The binder covered a long, mostly hydrophobic stretch of helical surface on a phage regulatory CII family protein from an unclassified Methylophilus. Aromatic and aliphatic side chains made up most of that surface, with a few charged groups alongside. The 90-residue minibinder laid its first two helices against it, while its third stayed clear. All structures and outcomes described here were computed rather than measured.

Target sequence: MELTALLQQLVAEIPHGLEIALAAINATRANKMSAQVLNNKLNPYYPADQLNESQTEAIIRVHNLYLQVSQFYASKANAVVFVLPAVSENRINVSEAFMDITRELGEACADYQTAYGDKQITRKEFKKIARGFDDVVSSVARAKAIVEAGVK

Starting binder: QRRRRRELREIELEFLEVFLEFLAAIVAAARSGDPEALSRALSRLREFVKDFRFAFFEFVRVISSDDDDDDDDDIEYLRRRLRRVRRRRR

Predicted starting complex, target first:
Amino acid sequence: MELTALLQQLVAEIPHGLEIALAAINATRANKMSAQVLNNKLNPYYPADQLNESQTEAIIRVHNLYLQVSQFYASKANAVVFVLPAVSENRINVSEAFMDITRELGEACADYQTAYGDKQITRKEFKKIARGFDDVVSSVARAKAIVEAGVK
Amino acid sequence: QRRRRRELREIELEFLEVFLEFLAAIVAAARSGDPEALSRALSRLREFVKDFRFAFFEFVRVISSDDDDDDDDDIEYLRRRLRRVRRRRR
């Protein structure tokens, strides 16, 4: 999957996503881009009309998609990205952090079991599984931060 | 004892780092859309979890407990299991 396909998908999931992205792109243009032109640029099967760097950045910025784009590239490099957790040394102890990992893992594994029930996993199901395991990554990262805070 | 708590926290961090490695492989496989790669990555996580199923409960128990000499045997057991898992992954 290419970055353009990811952006098309993410923008489509956001209420008024295309309109907001278009306004952000047009904020610095003398010749205004139409909604149809932007829609074509987001279409991965329409390679004659592509986003440039500034248009791509405007879409990512206005919708705050930096994490999703970072996770997209991280998985190509066999790596993970997570949001740096705010450490709360007084609210969540290590035991609760480990139990949160168990909960998130159970949910992600259930999604896999549901998808594998007919021996074929759809593209939509792969995406849900990936998102579920990203949530597990976040919970493990949070547990790690809590334990690290206690080492001092 | 302060040194024992430090040793336990180091084991916890090592466990979580290994966990992240398995999770990274799973996420990459899921995003690739390759069901065989995903199945293999999940199978490896399943074996990791099996190796630590009772140790995971001991992590929770030891963290919640504020005492006892029995902790030395539990800590050494956990270290041995982590070394085995890391050696097989490399």

Each round made replacements in the parent sequence, the best binder up to that point. Replaced residues are always the binder's, and the partners they touched are the target's.

## Round 1

L13W, F19V and A24L all fell on helix 1. Leu13 had rested against Lys144, Val147 and Glu148, Phe19 against Ile101 and Val140, and Ala24 had grazed Asn78 through Val80. Per the model, binding moved sharply downward, and the parent sequence stayed. The binder could not be placed reliably, so crowding by tryptophan or leucine and a gap left by valine remained only possibilities.

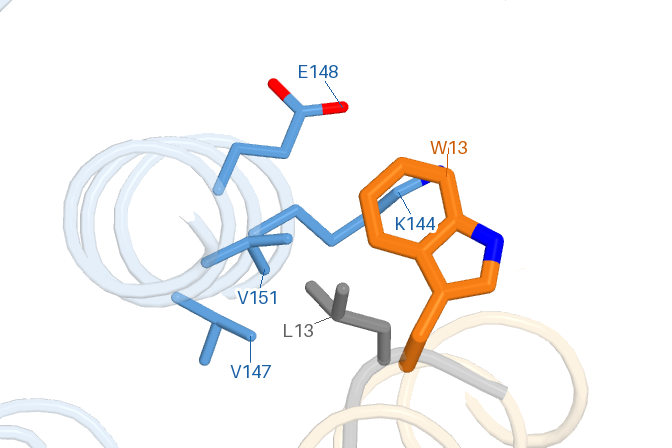
L13W, with the old side chain gray, the new one orange, and the target's Lys144, Val147, Glu148 and Val151 blue. Here and below, any dashes link polar atoms that lie close in one sampled model; the discussion ignores those that don't recur across predictions.

## Round 2

L13I revisited the position beside Lys144, Val147 and Glu148. On helix 2, L42M replaced a leucine against Tyr112 and Phe133, and V49I a valine just reaching Leu105. With these applied, contact with the target was expected to strengthen, and all three were carried forward. Ile13 kept Val147 and Glu148, Met42 kept both rings, and Ile49 now met Leu105 properly. The binder's Glu17 also gained a salt bridge to the target's Lys144. Small hydrophobic adjustments plausibly improved the fit, though none was tested alone.

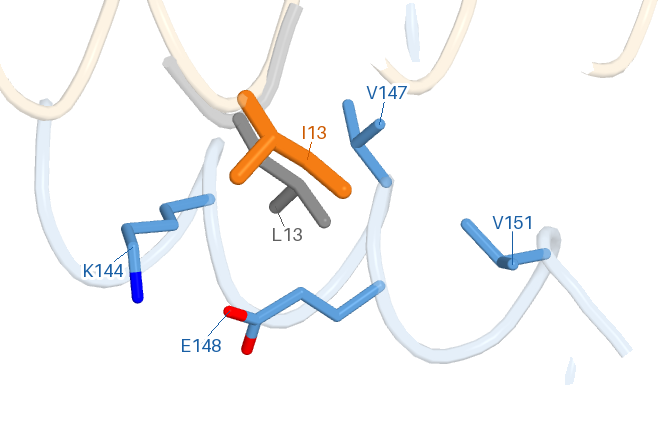
L13I beside the target's Lys144, Val147, Glu148 and Val151.

## Round 3

S39N, F59R and I63H changed helix 2, where Ser39 had brushed Tyr112 and Tyr116, Phe59 had touched Phe98, and Ile63 had covered Val94 and Ser95. They probably left the binder holding about as tightly, and were not kept. Asn39 hydrogen-bonded to Tyr112 and leaned on Tyr116, while Arg59 and His63 found no lasting partners. The polar gain may have offset the hydrophobic losses.

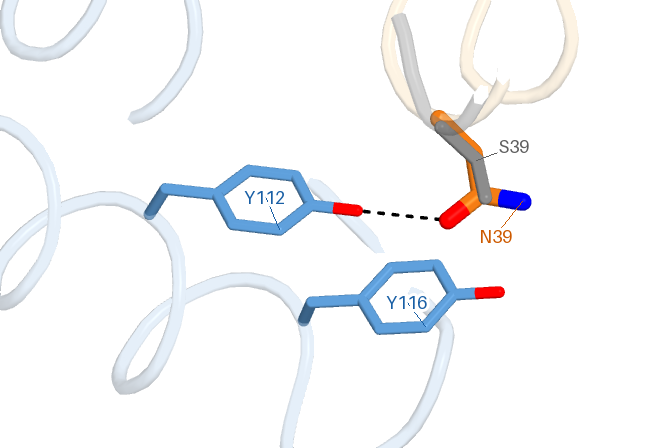
S39N with the target's Tyr112 and Tyr116.

## Round 4

Next came I13A, A28F and R31V. Ile13 had lain against Val147 and Glu148, and Ala28 near Asn78. Arg31 had touched Ala130, hydrogen-bonded to Ser75 and formed a salt bridge with Asp134. Modelled binding fell steeply, and the set was discarded. Phe28 reached Asn78, but Ala13 and Val31 only skimmed the target. Shortening these two side chains likely cost both hydrophobic cover and a polar anchor.

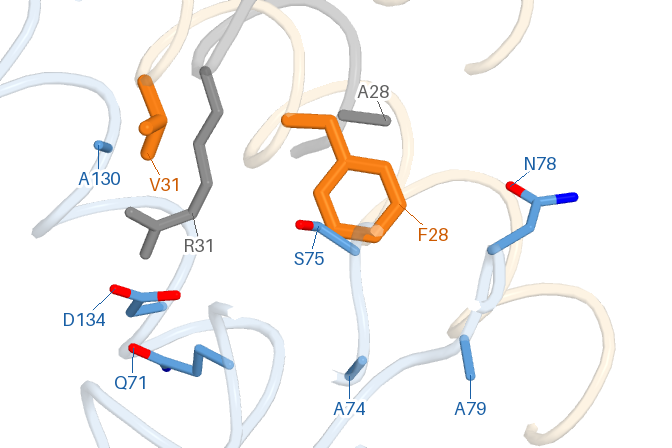
R31V and A28F near the target's Ser75, Asn78, Ala130 and Asp134.

## Round 5

E12M replaced a glutamate against Phe98, and L16F a leucine among Phe98, Val140, Ala143 and Lys144. R83D altered helix 3, away from the target. Contact was predicted to strengthen, and this became the parent sequence. Phe16 traded Phe98 for Val147 and kept the other partners, while Met12 and Asp83 made no steady contact. The binder's Arg9 gained a salt bridge to the target's Glu89. The larger ring may have filled its hydrophobic site better, or removing a charge beside Phe98 may have helped.

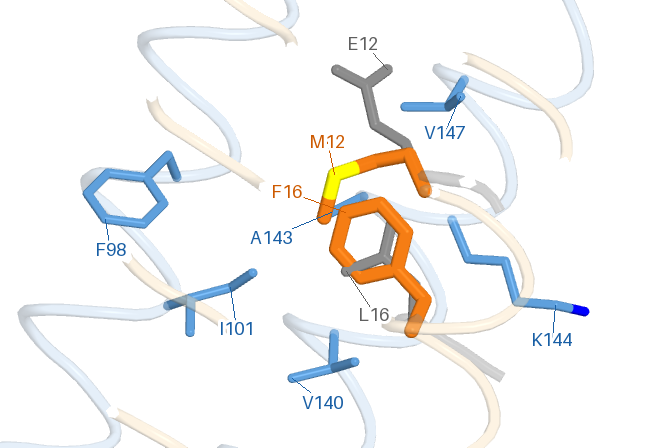
L16F and E12M among the target's Phe98, Val140, Ala143, Lys144 and Val147.

## Round 6

R3P, F57P and R90Q replaced residues with no lasting hold on the target, in helix 1, helix 2 and the tail respectively. They probably left the binder gripping more tightly, and all were retained. Pro57 met Phe98, while Pro3 and Gln90 stayed uninvolved. The binder's Phe56 regained Ile101, and its Val60 reached Val94. Proline within a helix can bend it, so helix 2 may have reseated, although that explanation was untested.

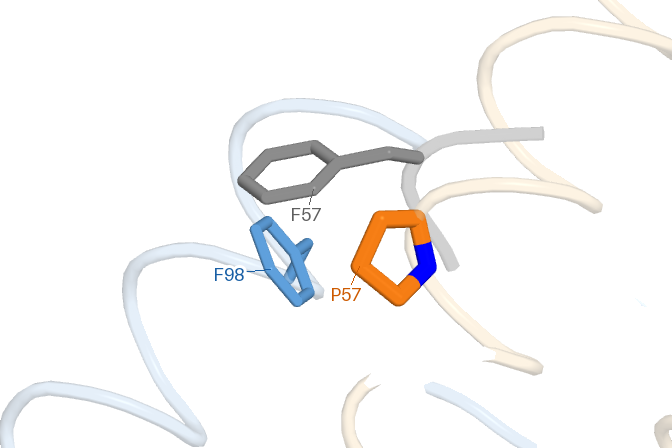
F57P next to the target's Phe98.

## Round 7

Q1S changed the free amino terminus, A28R an alanine grazing Ser75 and Asn78, and S64A a serine against Arg91. Per the model, binding moved downward, so the parent sequence stood. Arg28 reached Asn78, Ser1 remained free, and Ala64 lost Arg91. The binder's Phe16 and Phe59 both left Val147, suggesting a less favorable seating.

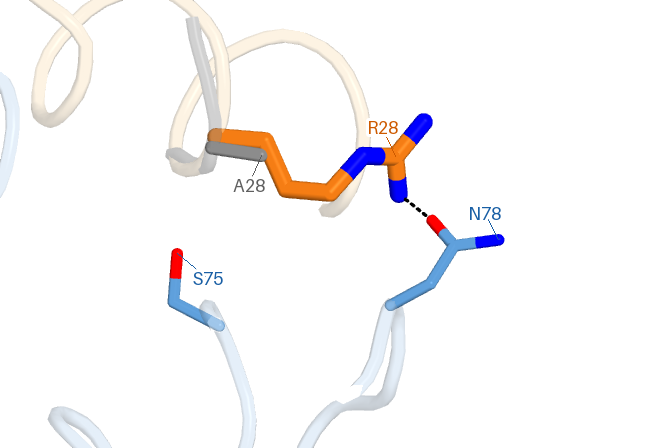
A28R beside the target's Ser75 and Asn78.

## Round 8

R6T, A24K and A28V ran along helix 1. Arg6 had brushed Val151, Ala24 had sat against Ala79, and Ala28 near Ser75 and Asn78. With these in place, contact was expected to weaken, and they were dropped. Thr6 still brushed Val151, Lys24 switched to Val137, and Val28 touched nothing consistently. Larger residues facing the target's loop may have nudged the helix, but the contacts did not settle the cause.

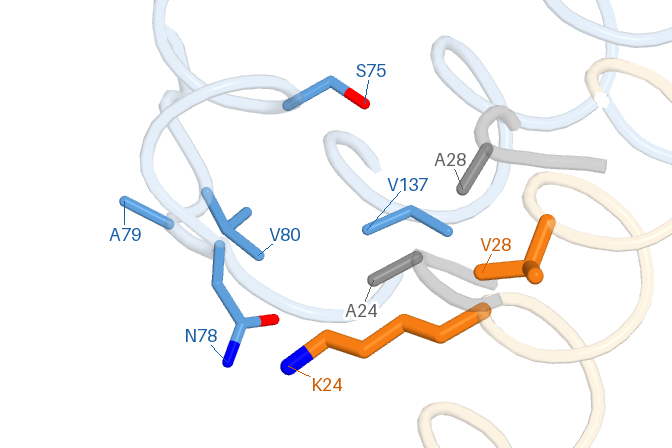
A24K and A28V near the target's Ser75, Asn78, Ala79 and Val137.

## Round 9

L20I replaced a leucine spanning Val80, Val137 and Val140. A30V replaced an alanine on Ala130, and F56L a ring against Phe98 and Ile101. The binder probably held less tightly, and the parent sequence remained. Val30 added Phe126, but Ile20 kept only Val140 and Leu56 only Phe98. Isoleucine branches nearer the backbone than leucine, and leucine is smaller than phenylalanine, so lost reach was a likely cost.

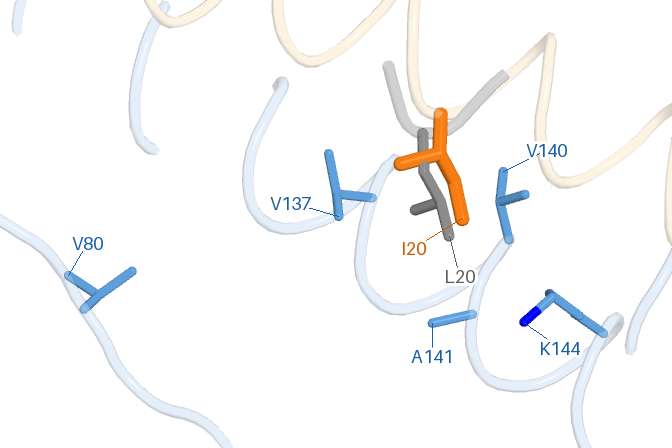
L20I among the target's Val80, Val137 and Val140.

## Round 10

A25F, V27D and L38E came together. Ala25 had grazed Asn78, Val27 had met Phe133 and Asp134, and Leu38 had nestled among Tyr112, Phe126 and Ile129. Computed binding dropped sharply, and none was kept. The binder shifted, with Phe25 and Asp27 out of contact. Glu38 retained Phe126 and formed a salt bridge with Arg123, but left Tyr112 and Ile129. The acids likely suited this hydrophobic patch poorly, and Asp134 may have repelled the binder's Asp27.

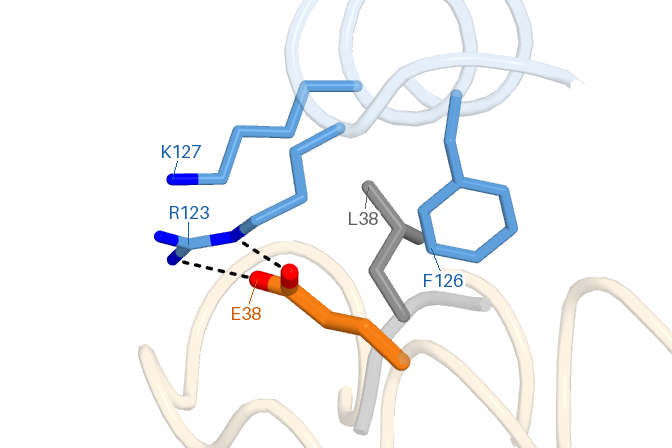
L38E with the target's Arg123, Phe126 and Lys127, the old binder laid onto the new pose.

## Round 11

R9Y replaced an arginine paired with Glu89 and lying along Val147, Gly150 and Val151. F16Y altered the ring among Val140, Ala143, Lys144 and Val147, and A24R the alanine on Ala79. Contact was expected to persist about unchanged, so the parent sequence stayed. Tyr9 kept everything but the salt bridge, Tyr16 added Ile101, and Arg24 only skimmed Val80 and Val137. Both tyrosines appeared to be accommodated, perhaps because their rings preserved the hydrophobic cover.

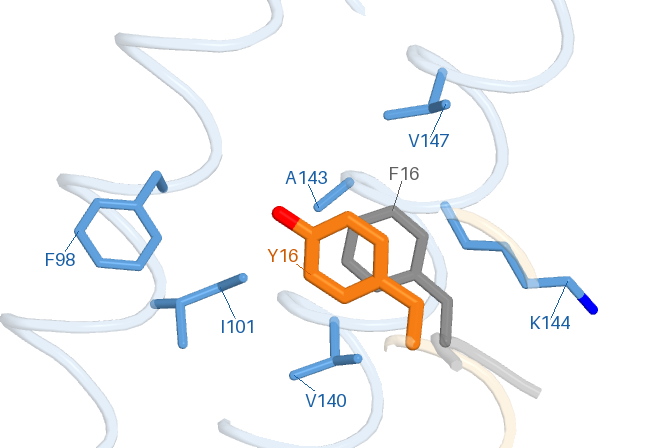
F16Y among the target's Ile101, Val140, Ala143, Lys144 and Val147.

## Round 12

R31S, L38S and L45V each shortened a side chain. Arg31 had engaged Ser75, Ala130 and Asp134, Leu38 had met Tyr112, Phe126 and Ile129, and Leu45 had brushed Leu105 and Phe133. They probably left the binder far weaker, and were rejected. No dependable arrangement emerged. Serine presumably could neither reach Asp134 nor fill the space leucine had occupied.

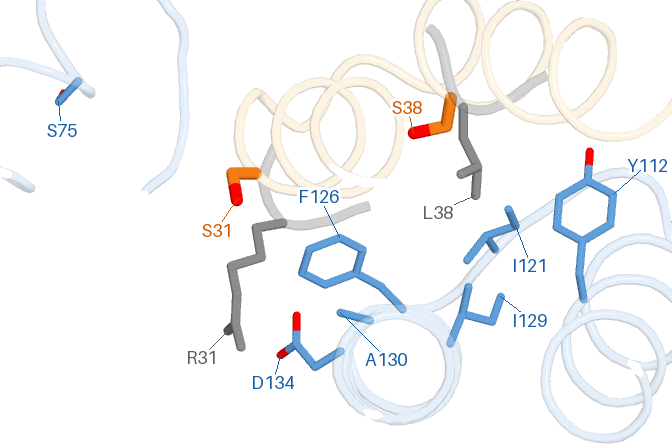
R31S and L38S near the target's Ser75, Tyr112, Phe126, Ile129 and Asp134.

## Round 13

L20F, L23W and L38I replaced three interface leucines. Leu20 had touched Val80, Val137 and Val140; Leu23, Phe133, Val136, Val137 and Val140; and Leu38, Tyr112, Phe126 and Ile129. Per the model, binding moved far downward, leaving the parent sequence in place. The binder's position was too uncertain to read contacts from. The rings may have overfilled sites that suited leucine, and isoleucine's branching may have added to the misfit.

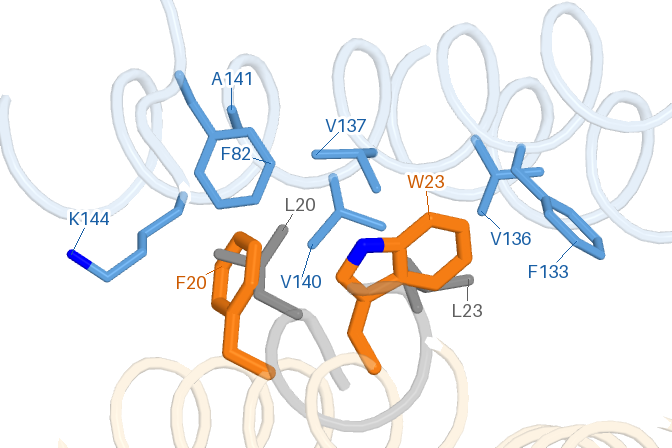
L23W and L20F against the target's Phe133, Val136, Val137 and Val140.

## Round 14

L23Y returned to the site formed by Phe133 and the nearby valines. P35Y replaced a proline on Phe126, and V60M a valine on Val94. Contact was predicted to weaken greatly, and the set was abandoned. Again the model found no trustworthy placement. Crowding at position 23 was plausible, though the other replacements also added bulk.

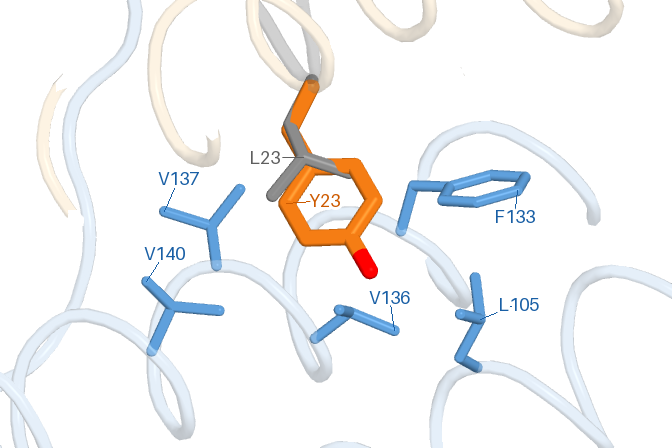
L23Y with the target's Leu105, Phe133, Val136, Val137 and Val140.

## Round 15

I26F replaced an isoleucine against Phe133, F59A a ring on Val147, and I63T an isoleucine just reaching Glu89. The binder probably held much less tightly, and nothing was carried forward. Phe26 added Tyr112 and Ile129, but the binder's own Leu38 lost Ile129, and Ala59 and Thr63 were out of contact. Since positions 59 and 63 had changed without net cost in round 3, competition from the new ring was a reasonable suspect.

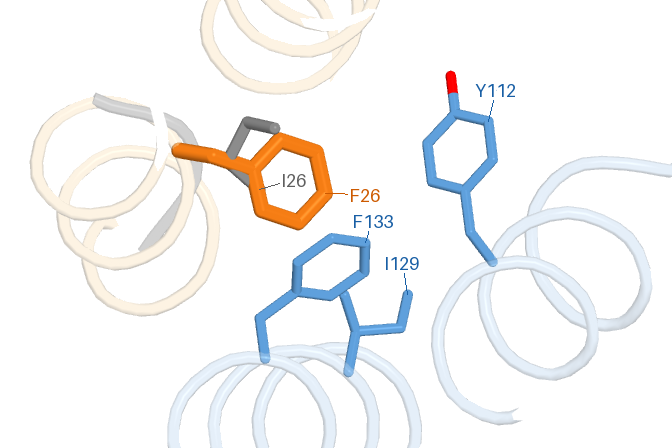
I26F among the target's Tyr112, Ile129 and Phe133.

## Round 16

E17Q removed the charge paired with Lys144, L23F replaced the leucine among Phe133 and the valines, and F59R the ring on Val147. Modelled binding fell a long way, so the parent sequence held. No credible complex was predicted. Every aromatic tried at position 23 had now accompanied this result, pointing to a size limit, although the lost charge pairing may have contributed.

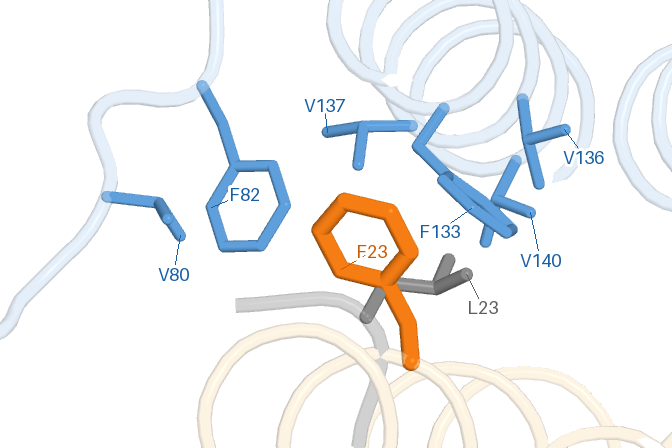
L23F beside the target's Phe133, Val136, Val137 and Val140.

## Round 17

A25M and A28L replaced alanines near Asn78, the latter also near Ser75, while L45V shortened the leucine brushing Leu105 and Phe133. With these applied, contact was expected to weaken, and they were not adopted. Leu28 spread over Asn78, Ala79 and Val80, but Met25 and Val45 had no steady partners. The binder's Phe19 lost Ile101, so bulk against the loop may have disturbed contacts elsewhere.

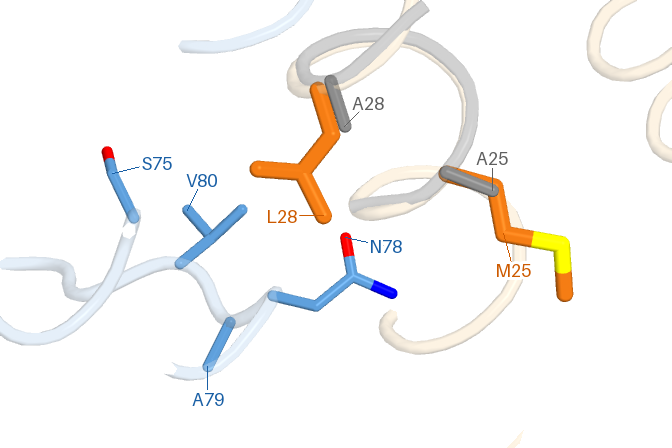
A28L and A25M near the target's Ser75, Asn78, Ala79 and Val80.

## What the target wants

The best design came from round 6 and carried R3P, E12M, L13I, L16F, L42M, V49I, F57P, R83D and R90Q. It was predicted to bind far better than the start, with a confidently modelled interface.

Final binder: QRPRRRELREIMIEFFEVFLEFLAAIVAAARSGDPEALSRAMSRLREFIKDFRFAFPEFVRVISSDDDDDDDDDIEYLRRRLDRVRRRRQ

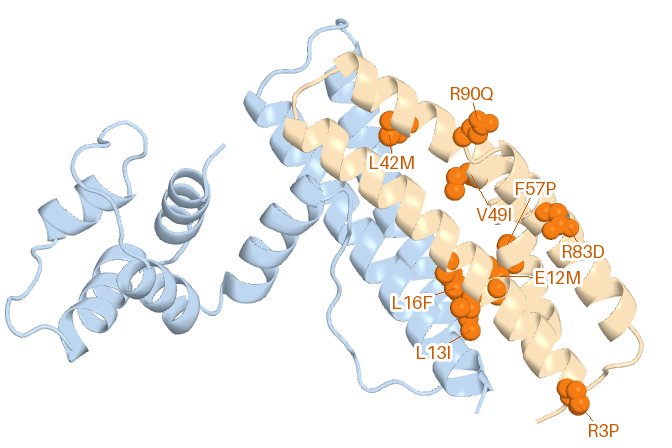
The final complex, with the target pale blue, the binder pale orange, and side chains that differ from the start as orange spheres.

Because replacements came in threes, these preferences were inferred. The predictions favored closely fitted hydrophobic residues along the target's helix from Phe126 to Val151. On the binder's helix 1, that meant isoleucine at 13, an aromatic at 16, leucines at 20 and 23, and valine at 27. On helix 2, they favored Leu38 and Met42 against the target's Tyr112 and its neighbors, Ile49 against Leu105, and Phe56 and Pro57 against Phe98.

Among polar contacts, the predictions most supported the binder's Arg31, reaching the target's Ser75 and Asp134. Its Glu17 paired with Lys144, while Arg9's pairing with Glu89 seemed dispensable.

They weighed against aromatics at binder position 23, short residues at 31, polar residues at 27 and 38, and anything larger than alanine at 28. Added contacts did not reliably improve predicted binding, and the favored side chains filled their own sites while leaving their neighbors seated.